The surface that the binder covered was a stretch of β-sheet, where exposed hydrophobic side chains lay among charged ones beside a strand edge open to backbone hydrogen bonding. It belonged to a Cohaesibacter protein annotated as a Tat (twin-arginine translocation) pathway signal sequence, possibly as one domain of it.

Target: MTTMKDYLKKLCFASLFTLAVADASANGTLGIELNNAVNHDSVCRLSFQIHNGLDHPLEAIGLEVVLLDKEGLATDFLMLRAGNMPKGKRRIRQFNLPDVNCNTLGEVLINDISECAAGDLDANGCLAALVPSSRIDIKLGL

Starting binder, 64 residues: MSETKKYRIMLFEAQDDSGKPLGSIDVEIPVDADLFKEMAKAKEELQKALGIDADMVVLKALEQ

In silico complex, binder last:
């Protein structure tokens, strides 16, 4: 008696989980983290962590990056590329910005994706999987 | 007022994945240009000249 009703509850729960599984398993994530910003002499050194949380190797990701000051004015332009990242791989990418004081930076903007090669993902798939974050007071946004 | 097309001299520098300079070129860029398109062209020129595939490119203004 109770086992039949428990079975029916399990079936209803399985239906709800089927919807969630279809939604949750689409792409995985591609993490881009502003990890650090350090002044050294007259240079601002920016560190980004790239994390391949996708279900495929990341053969290439290309990002157009803009530095915004605390008033929102664009001051510097970067192109960041990373590749040859197996599933689950994390990697640090660093820029040295001569004659930049890190304290003037308000936000780092990912302006566009210039390249994405990861399994069968197209440009929209890479953008949808991109998860920006920051460990420091400078924001990393889209 | 500014009918004459103005240009900026800008430094395009390729760096390795830890920020070490690999090489650079100076380019004239119209002040109203799409900077990322100009950066992509400069990157290809640097890569041909240096025989490398540069992962990191920094645009630095050399203001006049």
């Amino acid at each position: 008696m109770t086992t039949m009703k428990d079975y029916l509850k399990k079936l209803c729960f399985a239906s709800l989980f089927t919807l969630a599984v279809a939604d949750a398993s689409a792409n995985g994530t591609l993490g881009i983290e502003l990890n650090n910003a350090v002044n050294h002499d007259s240079v601002c050194r920016l560190s980004f962590q790239i994390h391949n949380g996708l279900d495929h190797p990341l053969e290439a990701i290309g990002l157009e990056v803009v530095l915004l000051d605390k008033e929102g004015l664009a001051t510097d332009f970067l192109m960041l590329r990373a590749g040859n990242m197996p599933k689950g791989k994390r990697r640090i990418r660093q820029f040295n910005l001569p004659d930049v004081n890190c304290n003037t930076l308000g936000e780092v903007l990912i302006n566009d994706i210039s390249e994405c090669a990861a399994g069968d993902l197209d440009a929209n798939g890479c953008l949808a999987a991109l998860v920006p974050s920051s460990r420091i007071d400078i924001k990393l946004g889209l | 007022m500014s009918e004459t097309k103005k240009y900026r001299i800008m430094l395009f520098e390729a760096q390795d994945d830890s920020g070490k300079p690999l090489g650079s070129i100076d380019v004239e860029i119209p002040v109203d240009a799409d900077l990322f398109k100009e950066m992509a062209k400069a990157k290809e020129e640097l890569q041909k000249a240096l025989g490398i595939d540069a992962d990191m490119v920094v645009l630095k203004a050399l203001e006049q």

All structures and binding outcomes here were computed, and none was measured. At the start, the binder's third strand paired with target F77, M79 and R81, its first helix lay over target F77, and a loop reached target R45 and R93 to N96. Each candidate carried replacements in the template, the best binder so far, and was compared with it.

Under S18Y/F36H, predicted binding to the target was far worse. Binder S18 had made a backbone hydrogen bond to target R45, while F36, on the helix, had rested against target E64, V65, V66, F77, M79 and N111. Histidine may have been too polar for that patch, but the candidate had no reliable placement to inspect.

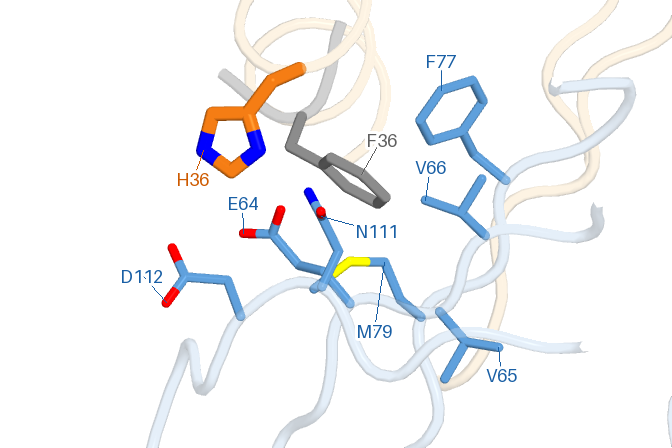
F36H is shown with target E64, V66, F77 and M79, the old side chain in gray, the new in orange and the target's residues in blue. Each close-up shows one of several predicted models, with close polar atoms joined by dashes; only those that persist from model to model count as bonds in the text.

The sequence containing L35P/Q64N was predicted to bind more tightly, and became the template. Proline kept leucine's contact with target F77, and binder position 64 made no lasting contact in either form. Binder M10 also reached target F77, and K60 met target D99 and V100, suggesting a small adjustment that could be credited to neither replacement alone.

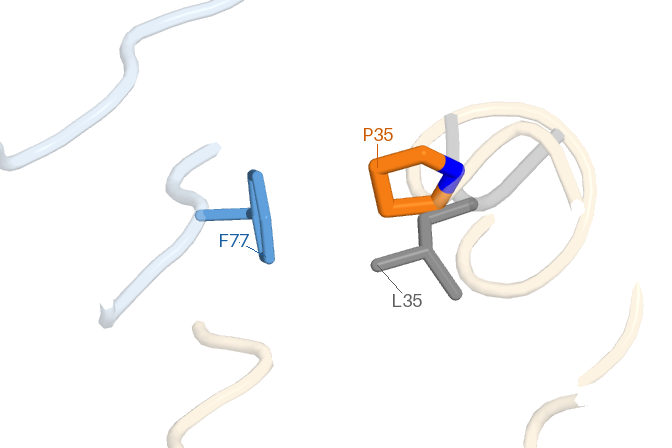
L35P is shown with target F77.

F36Y/V58N was a large predicted loss for binding. Binder V58, on the pairing strand, had sat against target L78, F95 and L97. Both replacements brought polar groups to hydrophobic contacts, a plausible cost, though the modelled complex was too uncertain to show it.

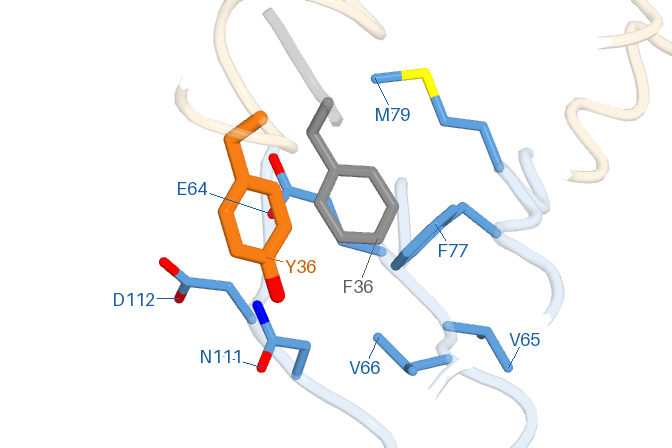
F36Y is laid onto the template's pose near target E64, V66, F77 and M79.

With M56E/V58I, binding was expected to be worse. Isoleucine kept valine's three partners. Glutamate formed a salt bridge with target R93 and still touched F95, but gave up methionine's contact with L80, while binder D55 lost its salt bridge to target R81. The new charge pair apparently did not repay these losses.

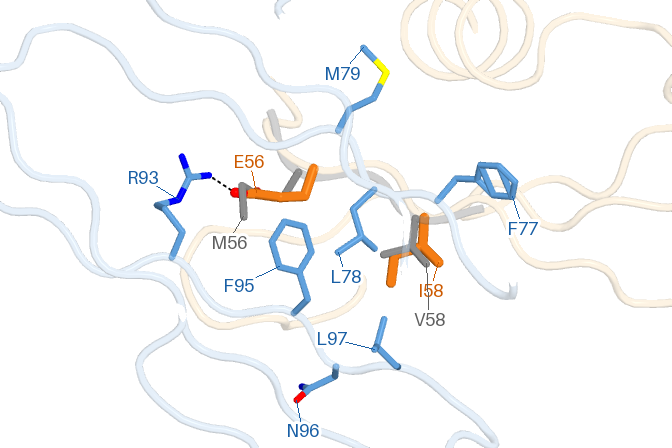
M56E/V58I is shown with target L78, R93, F95 and L97.

The candidate containing D55G/M56W bound more loosely in the prediction. Glycine surrendered aspartate's backbone pairing and salt bridge with target R81. Tryptophan spread across target M79 to A82, R93 and F95, but binder V58 lost target F95. The wider reach of one side chain may have come at its neighbours' expense.

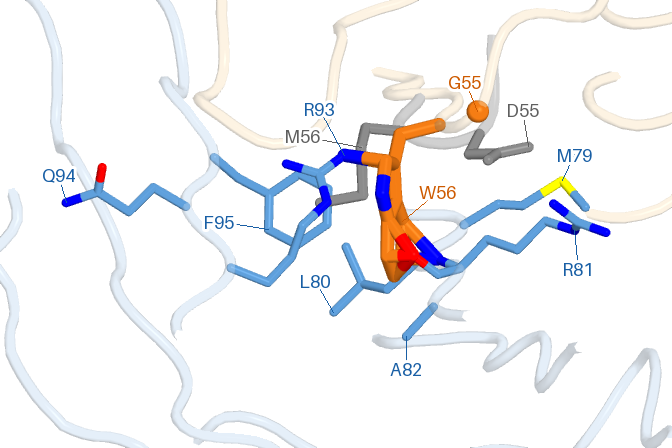
D55G/M56W is shown with target L80, R81, R93 and F95.

F36A/M56S amounted to a large computed loss. No dependable binding arrangement emerged. Two large hydrophobic side chains, one on the helix and one on the strand, had been cut short together, presumably leaving too little to cover the target's nonpolar surface.

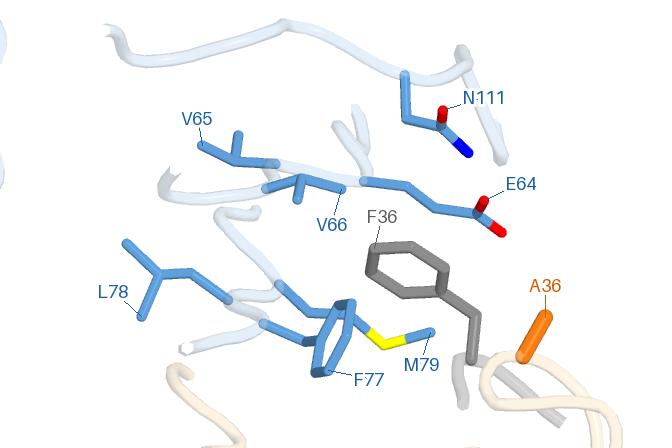
F36A is superimposed on the template's pose near target V66, F77 and M79.

Under P35D/V57D, modelled binding was worse. Binder P35 had touched target F77, and V57 had both paired with the backbone of target M79 and leaned on its side chain. The binder adopted a different pose in which neither aspartate held a contact, consistent with charges being poorly suited to these nonpolar partners.

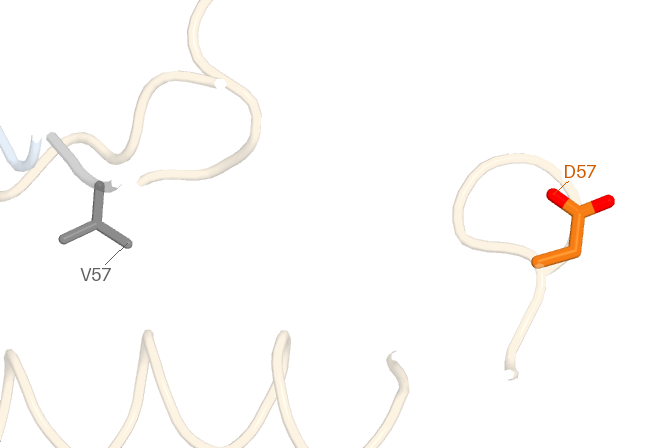
V57D is shown with the old binder laid onto the new pose, and no target residue is near enough to draw.

The sequence containing F36M/M39F was predicted to bind more loosely. Of phenylalanine's partners, methionine at binder position 36 retained only target E64 and F77. One helical turn along, the new F39 touched only target M79, where M39 had also reached F77 and L78. The swap preserved composition, so the placement of ring and flexible chain seemed to matter.

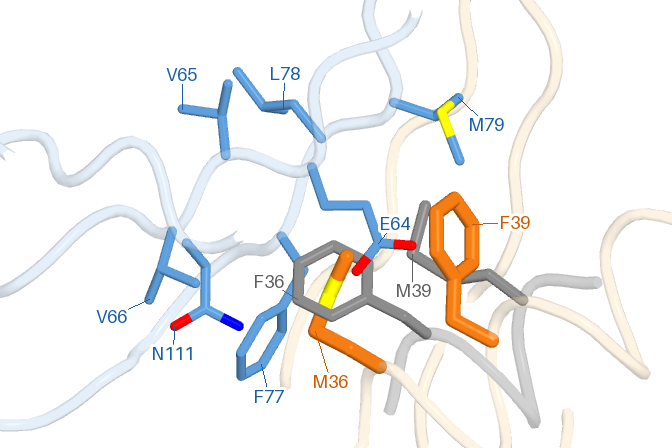
F36M/M39F is shown with target E64, F77, L78 and M79.

V57Y was a large predicted gain for binding, and was carried forward. Tyrosine kept the backbone pairing with target M79 but lost the side-chain contact, so its own contacts did not explain the result. The pose shifted: binder F12 met target P98, and A14 settled against target F95 and paired with the backbone of N96, while binder M10 left target F77 and D17 left R93. The benefit may have come from this reseating.

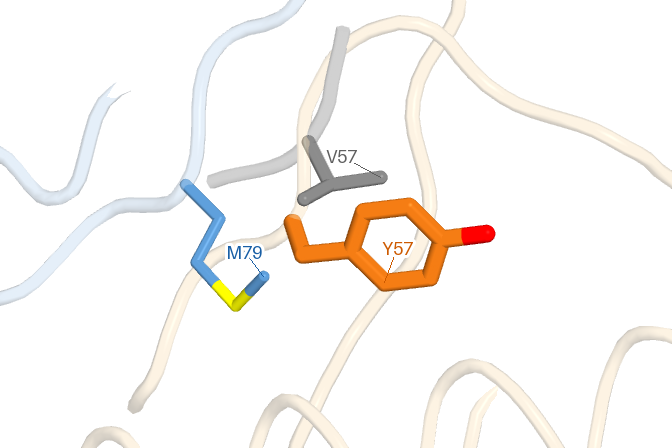
V57Y is shown with target M79.

Under D55E/L59P, computed binding was far worse. Binder L59 had paired with the backbone of target F77 and rested on its ring, whereas proline, which has no amide hydrogen to donate, only grazed target T75 and D76. Glutamate formed a salt bridge with target R93, but the pose moved and binder A14 lost target F95 and N96. Disrupted strand pairing was a likely contributor.

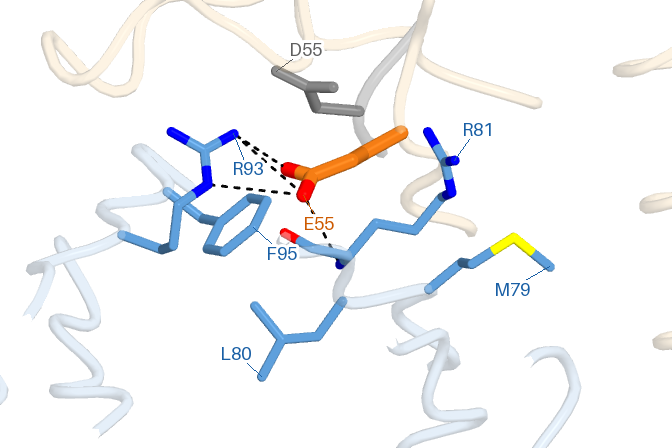
D55E is shown with target R81, R93 and F95.

The sequence containing M39V was expected to bind more loosely. Methionine had stretched from the helix to target F77, L78 and M79, and valine held on to none of them. Binder F36 also lost target M79. As a lone replacement, this suggested that hydrophobicity at position 39 was not enough without reach.

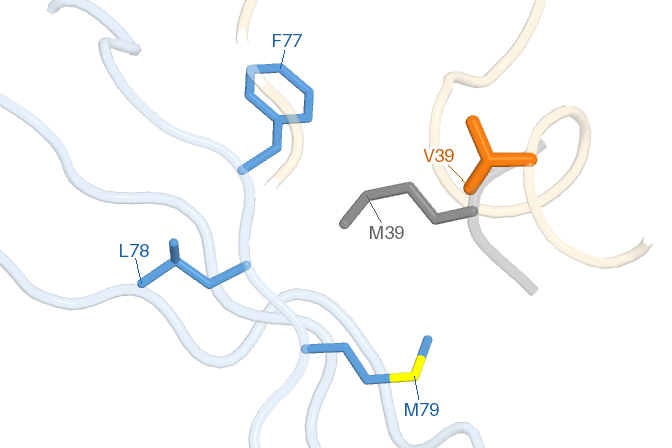
M39V is shown with target F77, L78 and M79.

F36K/M39W came out as a large loss in predicted binding. Lysine left phenylalanine's patch for a salt bridge with target D112, and tryptophan touched only target F77. In the shifted pose, binder P35 lost target F77 and D55 lost its backbone pairing with target R81. One salt bridge seemed a poor substitute for the helix's hydrophobic fit.

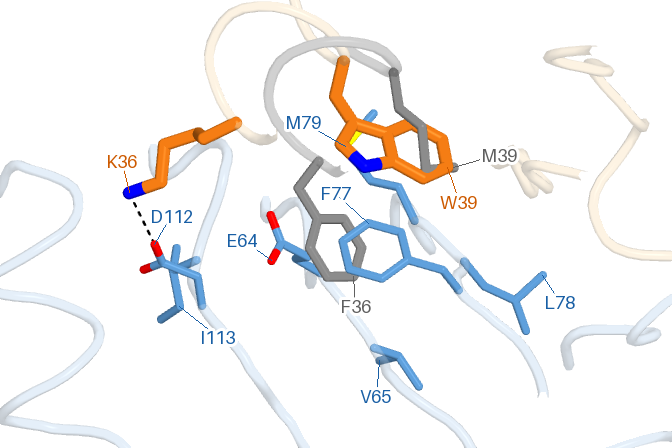
F36K/M39W is shown with target E64, F77, M79 and D112.

With Q15T/L59N, binding was predicted to be far worse. In the binder's loop, threonine lost the backbone hydrogen bond that Q15 had made to target N96. Asparagine kept both the pairing and the contact with target F77, though a polar amide probably suited that ring less than leucine did. These modest contact changes did not fully account for the size of the drop.

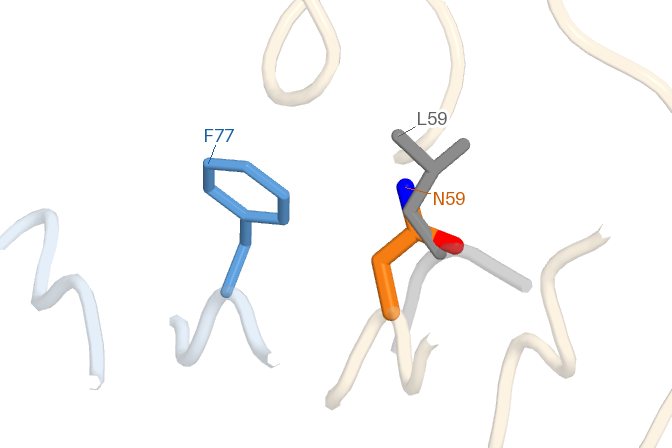
L59N is shown with target F77.

The candidate containing F36Y/L59A bound more loosely in the model. Tyrosine kept most of phenylalanine's partners and hydrogen-bonded to the backbone of target V65, but lost N111. Alanine preserved the strand pairing yet no longer covered the side chain of target F77. Either the buried hydroxyl or the missing leucine could have been responsible.

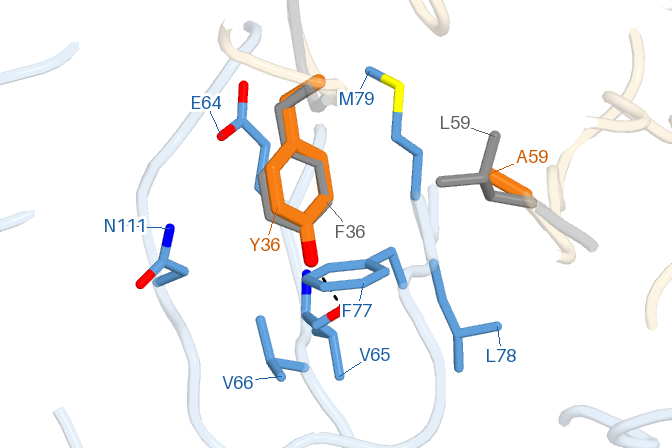
F36Y/L59A is shown with target E64, V65, V66 and F77.

Q15H/F36W was a large computed loss for binding. Histidine kept the backbone hydrogen bond to target N96, and tryptophan retained nearly all of phenylalanine's neighbours, exchanging target M79 for L78. The contacts offered little explanation, although the larger ring may have fitted less well.

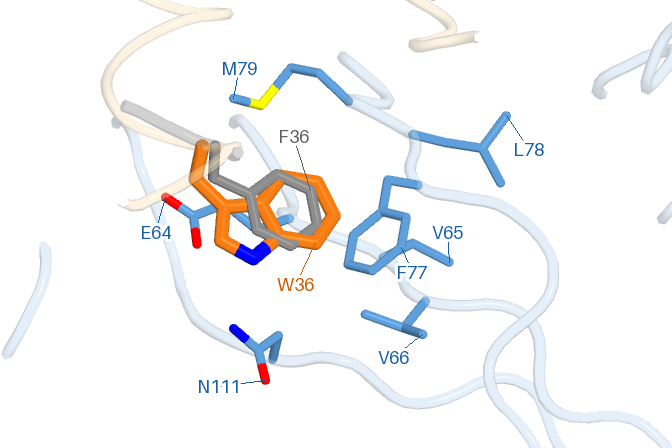
F36W is shown with target E64, V66, F77, L78 and N111.

Under D17L/K43A, predicted binding was better, and both replacements entered the template. Binder D17 had formed a hydrogen bond with target H40 and a salt bridge with R45, but had also sat near the like charge of target D41. Leucine instead lay against target H40, R45 and N96. On the helix, alanine removed a lysine that had been close to target R81. Relief of two repulsions plausibly outweighed the lost bonds and the helix's reduced contact with target F77 and M79, though the two replacements were not tested apart.

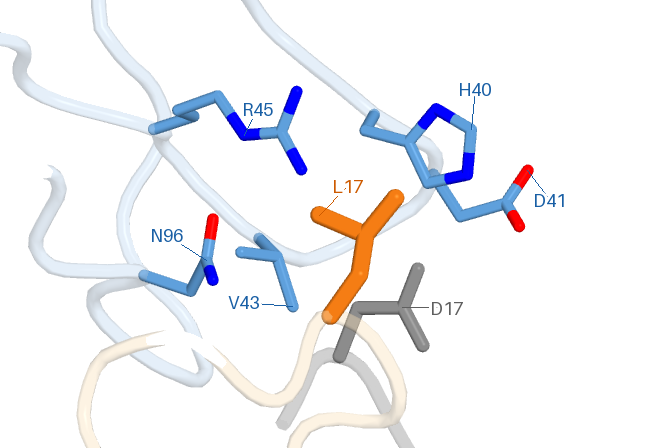
D17L is shown with target H40, D41, R45 and N96.

The sequence containing M56V was predicted to bind far more loosely. Valine still touched target L80 and F95 and lost only N96, a small change for so large an effect. Together with the glutamate, tryptophan and serine candidates, this suggested that the site favored a long, flexible, nonpolar side chain.

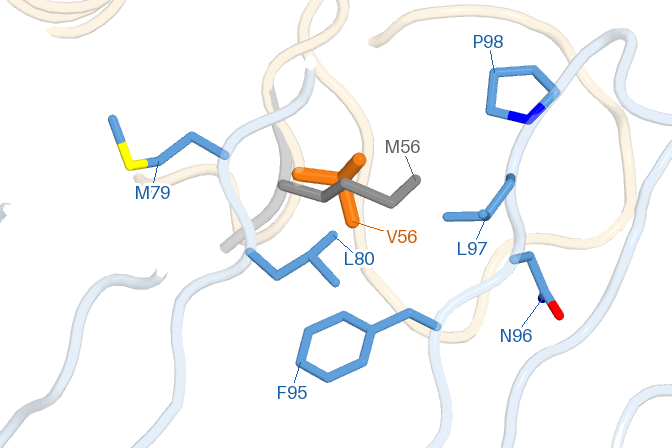
M56V is shown with target L80, F95 and N96.

G19A/K60R was a predicted gain for binding, and was kept. Binder G19 had only brushed target V43 and P98, and alanine's methyl group now sat against both. At the strand's end, K60 had made marginal contact with target D99, whereas arginine formed salt bridges with target D76 and D99 and a hydrogen bond to the backbone of P98. Its broad guanidinium group probably suited that acidic pair, though either replacement may have contributed.

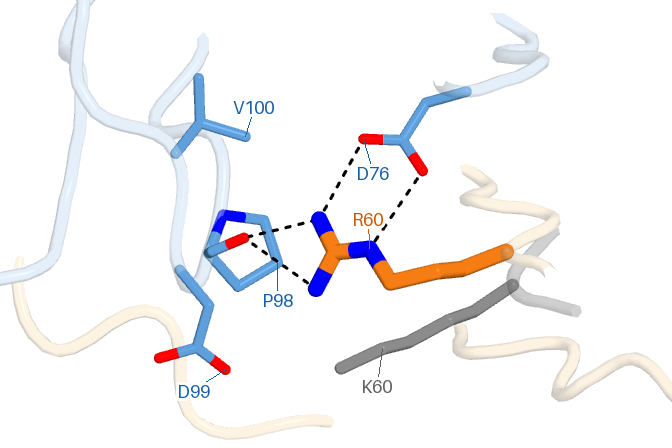
K60R is shown with target D76, P98, D99 and V100.

The best design overall therefore carried D17L/G19A/L35P/K43A/V57Y/K60R/Q64N. It was predicted to bind far better than the start, with a confidently modelled interface.

Final binder: MSETKKYRIMLFEAQDLSAKPLGSIDVEIPVDADPFKEMAKAAEELQKALGIDADMYVLRALEN

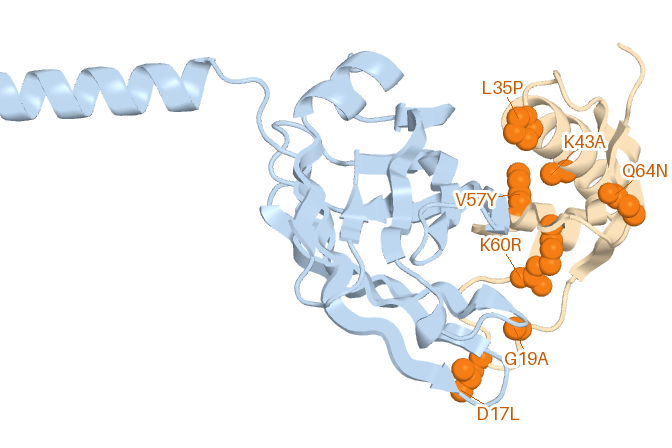
The final complex is shown with the target in pale blue, the binder in pale orange and the side chains that differ from the start as orange spheres.

Taken together, the predictions favored a binder whose third strand paired through positions 55, 57 and 59 with target R81, M79 and F77. Along that strand they favored methionine at 56 against target L80 and F95, tyrosine at 57, valine at 58 against target L78, and leucine at 59 over target F77. On the helix, they favored methionine at 39 and phenylalanine at 36. Every candidate lacking binder F36 fared worse, although each also carried a second replacement.

At the rim, the predictions favored a binder loop hydrogen-bonded to target N96, with leucine at 17 against target H40 and R45 and alanine at 19 against target V43 and P98. They also favored arginine at binder position 60 between target D76 and D99. They disfavored shortening either interface methionine, putting proline in the pairing strand, trading hydrophobic contacts for polar or charged ones, and probably leaving like charges beside target D41 or R81.